Shaping a minibinder against a YcgL domain

The surface covered by this 82-residue helical minibinder is a patch of largely hydrophobic beta strands, bordered by loops rich in arginine and lysine. It belongs to the YcgL domain-containing protein HN581_03255, from Cellvibrionales. All structures and binding outcomes here come from computation, and none has been measured.

Target sequence: MTLSSKESSKQSSGETRVLCDIYKGNKKEEMYLYVNKTDGLDRVPEELLSSFGDLSPVTTLVLSETRKLARADILKVLQELRDKGFYLQMPPPKYPTSDQPPSSINKYG

Starting binder: SSEEEELMVELLDQLQDLFEELAEPGVSEGKIRKLMKKTIRTLKKMKKIMPIKMILTMLEFMAKQFNIEPYKDYLKDFVINN

In silico complex, binder last:
Amino acid sequence: MTLSSKESSKQSSGETRVLCDIYKGNKKEEMYLYVNKTDGLDRVPEELLSSFGDLSPVTTLVLSETRKLARADILKVLQELRDKGFYLQMPPPKYPTSDQPPSSINKYG
Amino acid sequence: SSEEEELMVELLDQLQDLFEELAEPGVSEGKIRKLMKKTIRTLKKMKKIMPIKMILTMLEFMAKQFNIEPYKDYLKDFVINN
């Protein structure tokens, strides 16, 4: 009689961890390509790959919602990796915009 | 590649801890010193199984992502000279 449904009450939130490879090219400094390791480069548009020139591996990371990145919004990165299979990180502006922000739209995020 | 990945994750965690300590008011010099020692130890292990160029590329990326630029040159110098 007592054998069904031993439903453990331990229910973690649905935190997702993504194993991610980071690549760079030799054409533009500080431009990085993130891919989830499962797909590798398979879902990256060929035109985008060509824009990097010679592609080199940088590192492997484990990303989750709690990982803080100085130059990217982690939630956006995770969403794009899930939806598109890659995330393109553009380099920051060449010099700080000291007196004229172009708009209040989020360039920081 | 499992040992390489473990060391990369370990380095990532150590550099993130360094960043978080630097971002806190009242920086703890003792904690910084401990984190740097752990980071150096991890870099020693990585040098045994990874090309130096790969480690330097990784440090450059991580220093930017975790805003640890003040320590980047010290760590790179260690990798090159030790």
């Amino acid at each position: 009689m007592t054998l069904s449904s031993k439903e453990s009450s331990k229910q973690s939130s649905g935190e997702t961890r993504v194993l991610c490879d980071i690549y760079k090219g030799n054409k533009k400094e500080e431009m990085y390509l993130y891919v989830n390791k499962t797909d590798g480069l398979d879902r990256v548009p060929e035109e985008l790959l060509s824009s990097f020139g010679d592609l080199s591996p940088v590192t492997t990371l484990v990303l989750s919602e709690t990982r803080k990145l100085a130059r990217a919004d982690i939630l956006k990165v995770l969403q794009e990796l899930r939806d598109k299979g890659f995330y393109l990180q553009m380099p920051p502006p060449k010099y700080p915009t000291s007196d004229q922000p172009p708009s209040s739209i989020n360039k920081y995020g | 590649s499992s040992e390489e990945e473990e060391l990369m994750v370990e380095l990532l965690d150590q550099l993130q801890d360094l960043f978080e300590e630097l971002a806190e008011p009242g920086v703890s010099e003792g904690k910084i010193r401990k984190l740097m020692k752990k980071t150096i130890r991890t870099l020693k292990k990585m040098k045994k199984i990874m090309p130096i160029k790969m480690i330097l590329t990784m440090l450059e990326f991580m220093a930017k992502q975790f805003n640890i630029e003040p320590y980047k040159d010290y760590l790179k110098d260690f990798v090159i000279n030790n």

Mutations always refer to the binder. Each candidate is made from the current lead, the best design so far, and compared with it.

L12F+Q16E+F66D scores about level with the starting design. It enlarges a hydrophobic side chain in helix 1 and adds acids to helices 1 and 3. Neither design can be placed reliably on the target, so there are no contacts to compare.

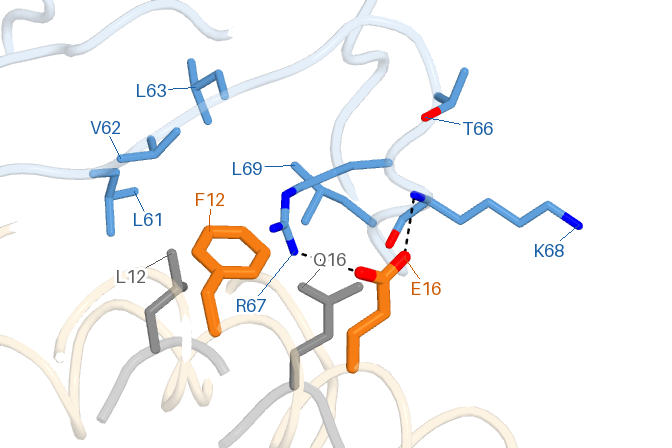
L12F and Q16E near target L61, V62 and R67, with old side chains in gray, new ones in orange and target residues in blue. Here and below, any dashes link polar atoms that lie close in one sampled model; the text goes by what most predictions agree on, which may be fewer bonds.

M58L is predicted to weaken binding. A branched leucine replaces a flexible methionine in helix 3, but with the binding geometry still uncertain, contacts cannot explain the loss.

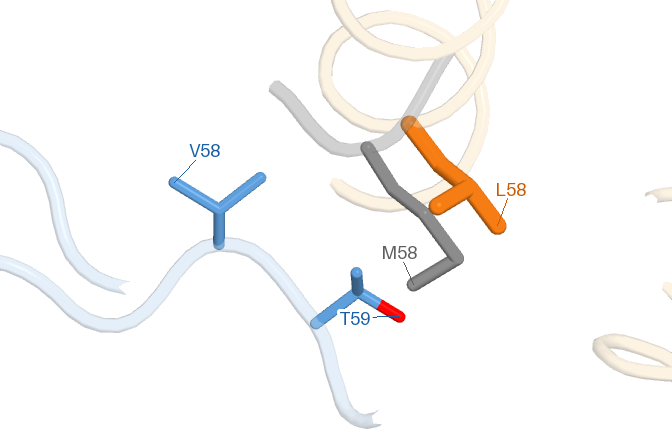
M58L beside target V58 and T59.

L12Y leaves predicted affinity essentially unchanged. Putting an aromatic ring and a hydroxyl at this helix 1 position does not settle the binder onto the target.

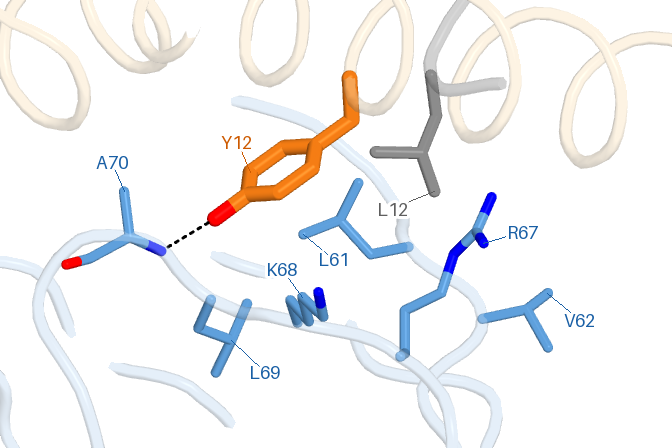
L12Y near target L61, V62, R67 and L69.

F61L scores below the starting design. It removes an aromatic ring from helix 3, though neither version docks clearly enough to show why that matters.

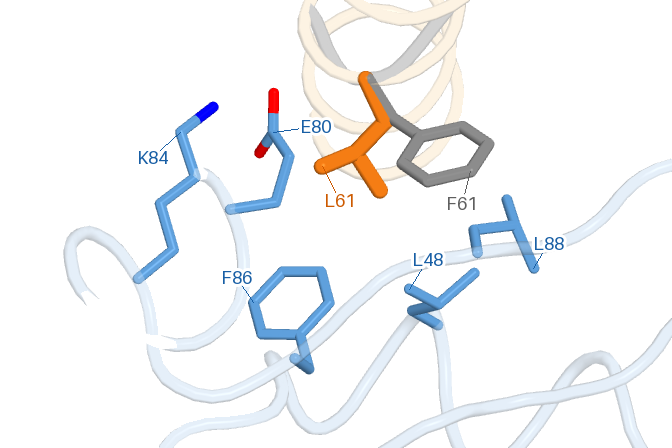
F61L near target L48, F86 and L88, with the old binder overlaid on the new pose.

D13E is computed to be favorable and becomes the current lead. A well-defined complex now appears, in which E13 on helix 1 forms a salt bridge with target R17 and rests against target V62. Glutamate has the same charge as aspartate and is one methylene longer, so the benefit plausibly comes from reach.

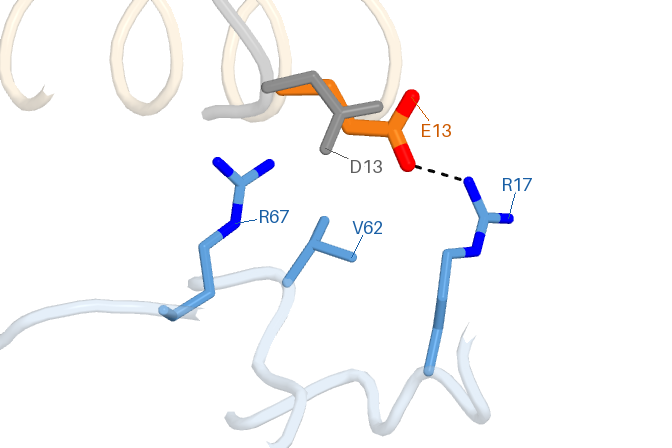
D13E with target R17, V62 and R67, the old binder overlaid on the new pose.

K34I makes little difference to predicted binding and is not kept. Neither lysine nor isoleucine at this helix 2 position makes lasting contact with the target. Elsewhere, binder L12 gains contact with target V62, to no evident benefit.

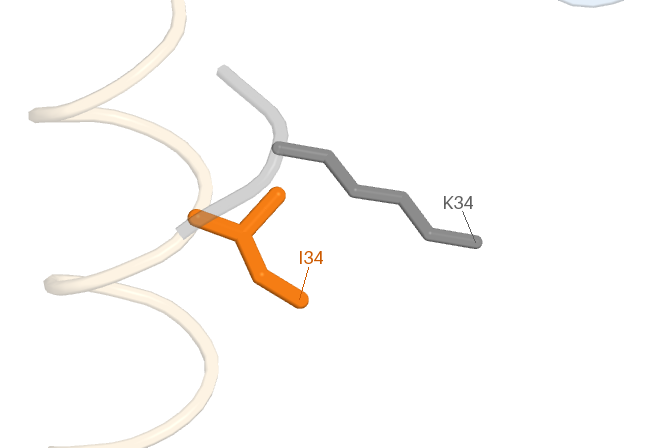
K34I, with no target residue close enough to draw.

E5Y+V9E+A23G, all in helix 1, gives a poorer predicted binder, and its placement becomes uncertain. Of the original residues, only V9 steadily touches the target, at L19. Putting a charge against that leucine is a likely cost, although the mutations are not tested separately.

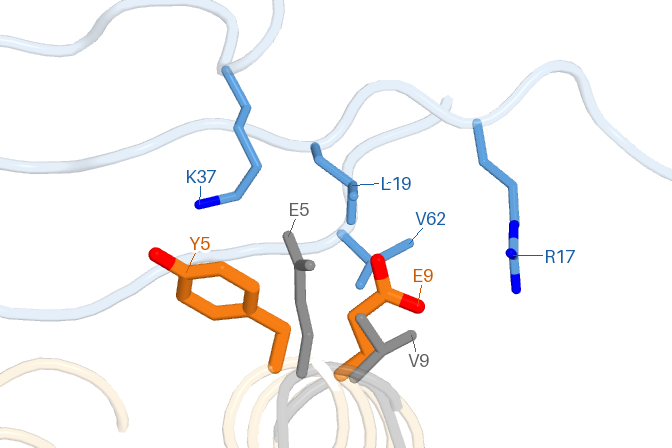
V9E and E5Y overlaid on the earlier pose, near target R17, L19, K37 and V62.

With E24F+M54L+F66Q, predicted affinity is far lower and no clear docking remains. In the current lead, loop residue E24 forms a salt bridge with target K68. On helix 3, M54 grazes target V58 and F66 brushes target K68, L69 and A70. Losing the charge pair, the aromatic ring or both could account for the drop.

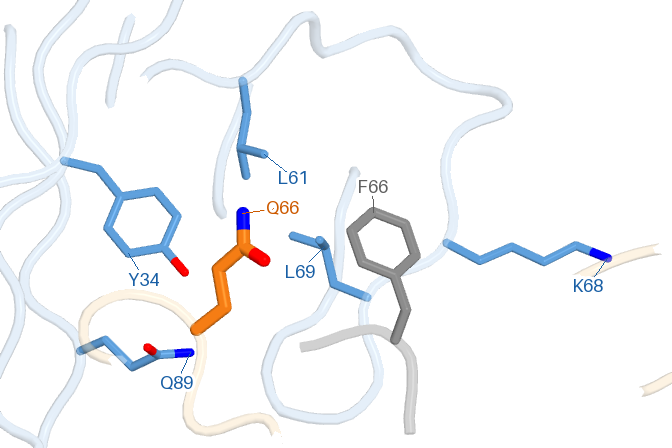
F66Q overlaid on the earlier pose, near target L61, K68 and L69.

L12P+E20K+Q65N scores far below the current lead and has no reliable placement. Binder L12 normally lies against target T60, while E20 pairs with target R67 and hydrogen bonds to the backbone of target K68. On helix 3, Q65 meets target A70 backbone to backbone, leans on target R71 and hydrogen bonds to target Q89. Each change is suspect: proline disrupts helices, lysine would repel arginine, and asparagine has less reach than glutamine.

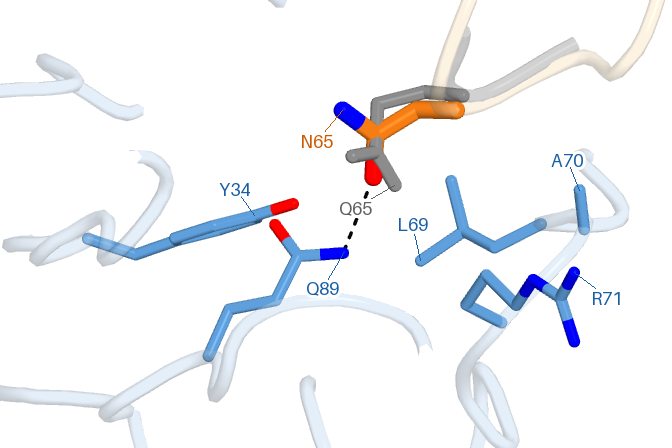
Q65N among target Y34, A70, R71 and Q89.

E5I+E20D+K64T is computed to be strongly unfavorable, leaving the complex ill defined. Binder E5 has no steady contact to lose, but K64 on helix 3 forms a salt bridge with target E30 and lies against target R71. Threonine cannot supply that charge, and a shorter acid at position 20 may struggle to reach target R67 and K68.

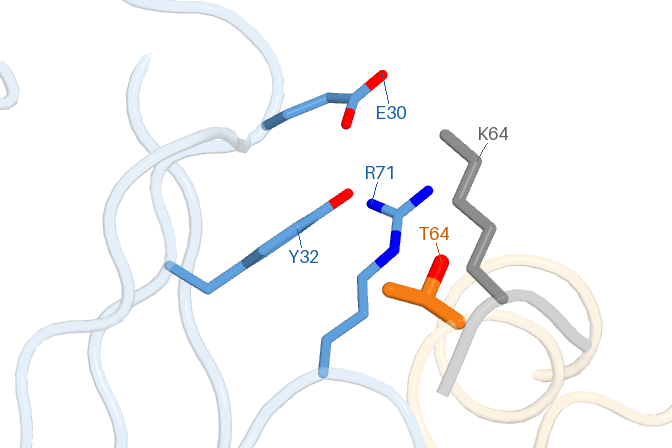
K64T overlaid on the earlier pose, near target E30, Y32 and R71.

Q16R+E20D+E24W is predicted to weaken binding greatly, and the docking becomes doubtful. Q16 on helix 1 fits among target L61, V62 and R67 and hydrogen bonds to the V62 backbone. An arginine here would bring positive charge next to target R67, while the other mutations shorten or remove the acids serving target R67 and K68. The combination probably spoils the charge match with this loop.

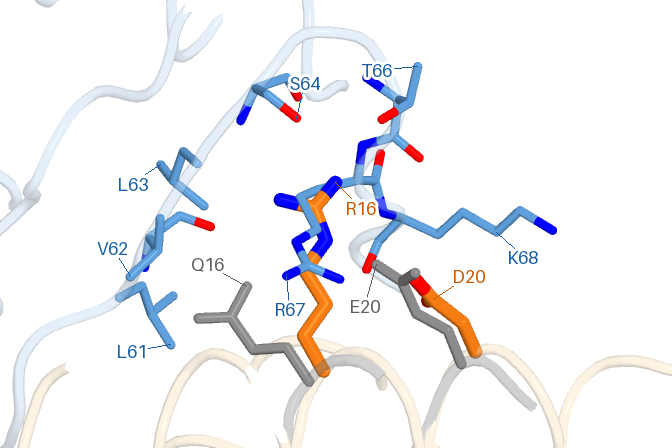
Q16R and E20D overlaid on the earlier pose, near target V62, R67 and K68.

Q16R+M58F+Q65M is a much poorer predicted binder, with no settled position on the target. Besides altering Q16, it puts a bulky ring where binder M58 meets target T59. Methionine at position 65 also lacks an amide for the hydrogen bond to target Q89. Any of these could contribute.

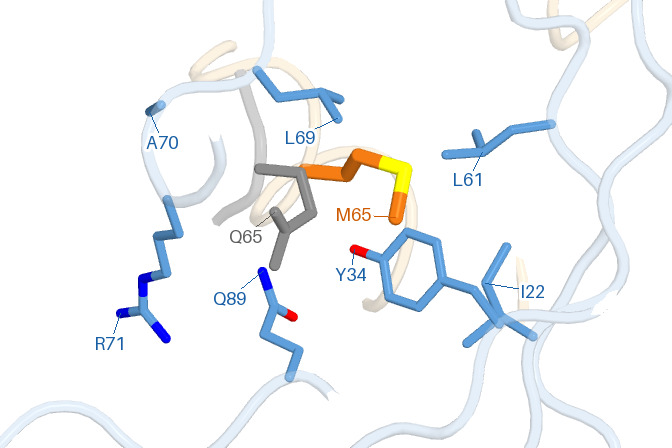
Q65M overlaid on the earlier pose, near target Y34, A70, R71 and Q89.

For M54L+F61I+F66D, predicted affinity falls sharply and the defined complex is lost. Binder M54 and F66 make only glancing contacts in the current lead, whereas F61 nestles among target I22, Y32, V58, T59 and L61. Isoleucine probably fills that largely hydrophobic site less well than a broad ring, though the other changes may share the blame.

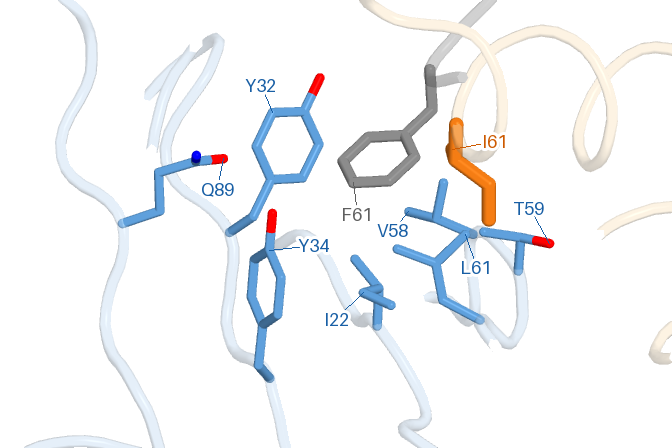
F61I overlaid on the earlier pose, among target I22, Y32, V58, T59 and L61.

E13I+E20F+F61Y scores far below the current lead and cannot be placed with confidence. It removes acids that pair with target R17 and R67, and adds a hydroxyl to the ring sitting on the hydrophobic strands. The lost salt bridges might be explanation enough, so tyrosine's own effect remains unknown.

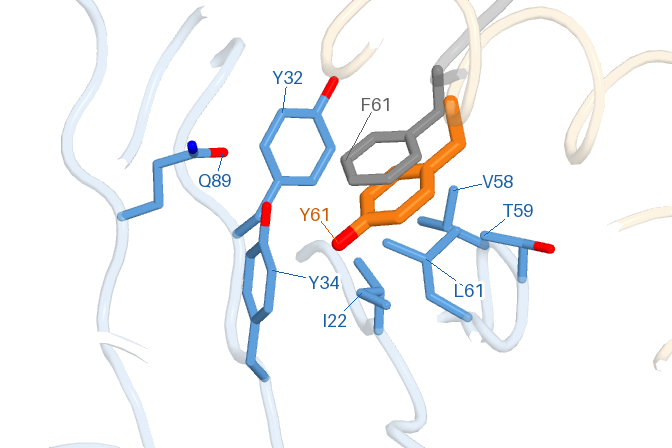
F61Y overlaid on the earlier pose, near target I22, Y32, Y34 and L61.

E20K+E24P+F61L is computed to be highly unfavorable, again without a dependable docking. The acids facing target R67 and K68 are gone, as is the ring on the strands. F61L alone also lowers predicted affinity in the starting design, which suggests that it contributes here.

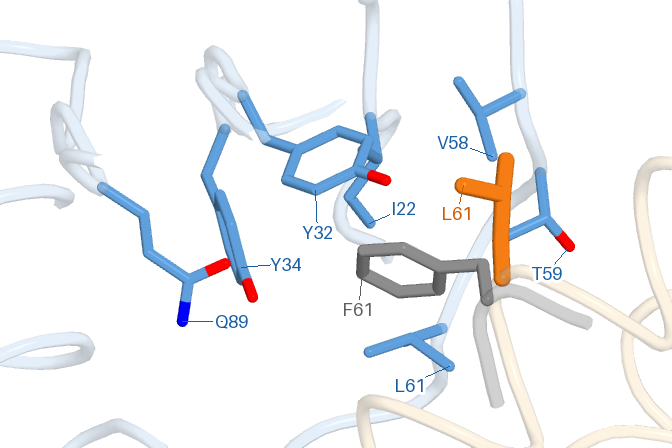
F61L overlaid on the earlier pose, among target I22, Y32, V58, T59 and L61.

L7E+Q14E+M54G is predicted to strengthen binding greatly and becomes the current lead, with D13E retained. Positions 7 and 14 on helix 1 make no steady target contact before or after, and G54 only grazes target V58, as methionine does. The contact changes lie elsewhere: binder Q65 gains packing against target L69 and hydrogen bonds to the backbone of target A70 and R71, while binder M62 loses touch with target L61.

The mutated residues' own contacts do not explain so large a gain. Added negative charge may suit the target's basic loops, or removing the methionine side chain may let helix 3 sit differently. No single mutation can take the credit.

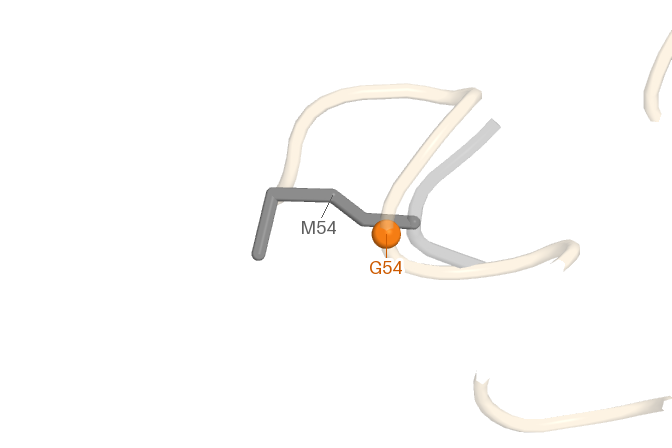
M54G, with no target residue near enough to be shown.

T57I is computed to be roughly neutral and is not carried forward. Threonine and isoleucine at this helix 3 position both rest against target V58. Both are beta-branched, and the contact seems indifferent to whether a hydroxyl is present.

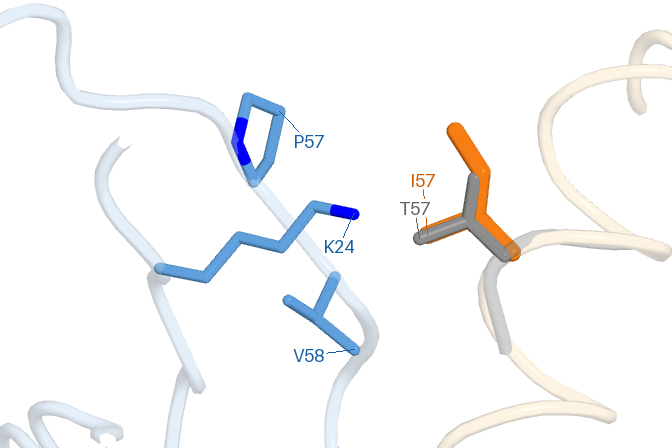
T57I beside target K24, P57 and V58.

E13W scores about the same as the current lead, which stays in place. Tryptophan gives up the salt bridge but spreads across target R17, V62, S64 and R67, while binder E10 takes over the pairing with R17. The broader packing and the substitute bridge may offset the loss, so position 13 does not appear to need a charge in this design.

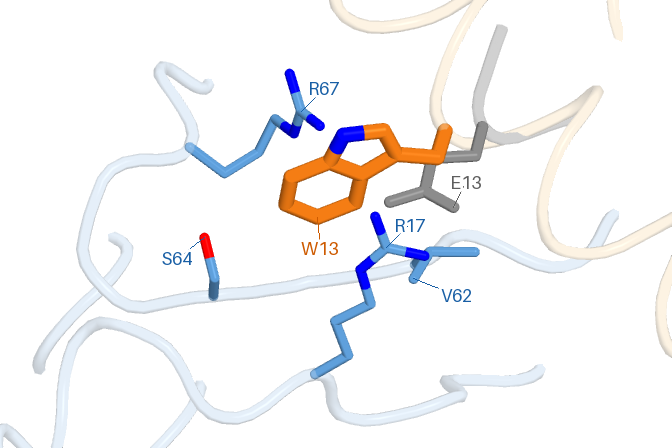
E13W among target R17, V62, S64 and R67.

The best design overall carries L7E+D13E+Q14E+M54G. It is a far better predicted binder than the start, and its interface is modelled with confidence.

Final binder: SSEEEEEMVELLEELQDLFEELAEPGVSEGKIRKLMKKTIRTLKKMKKIMPIKGILTMLEFMAKQFNIEPYKDYLKDFVINN

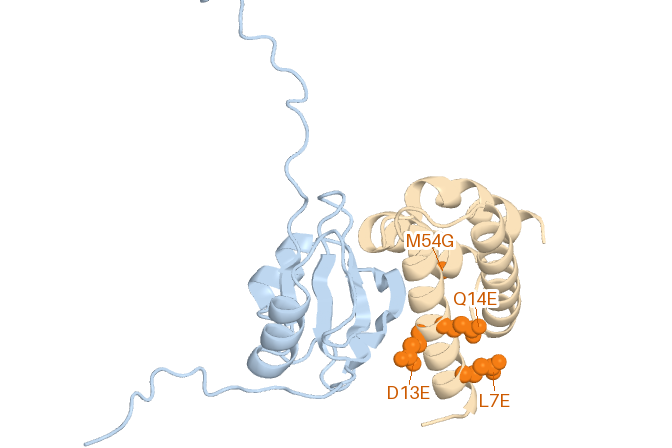
The whole final complex, with the target in pale blue, the binder in pale orange and side chains that differ from the start as orange spheres.

The predictions favor a binder that covers the target's strands with hydrophobic side chains and meets its basic loops with acids. On helix 3, that means phenylalanine at position 61 against target I22, Y32 and their neighbors, supported by M58, F66 and either threonine or isoleucine at 57. Binder Q65 supplies an amide for hydrogen bonds to target Y34, Q89 and the nearby loop backbone, and binder K64 supplies a positive charge for target E30.

On helix 1, V9 and L12 provide nonpolar packing, Q16 hydrogen bonds to the backbone of target V62, and the acids D17 and E20 pair with target R67. Position 13 appears to want more reach than aspartate offers, with glutamate and tryptophan doing similarly well. Glutamates at 7 and 14 and glycine at 54 are favored as a set.

The predictions argue against leucine at binder position 58 or 61. They also disfavor designs that put positive charge near target R67, shorten or remove binder E20, remove E24, place a charge at 9 or a proline at 12, or replace K64, Q65 or F66. Those latter warnings come from combined mutations, so they are less certain for any one position.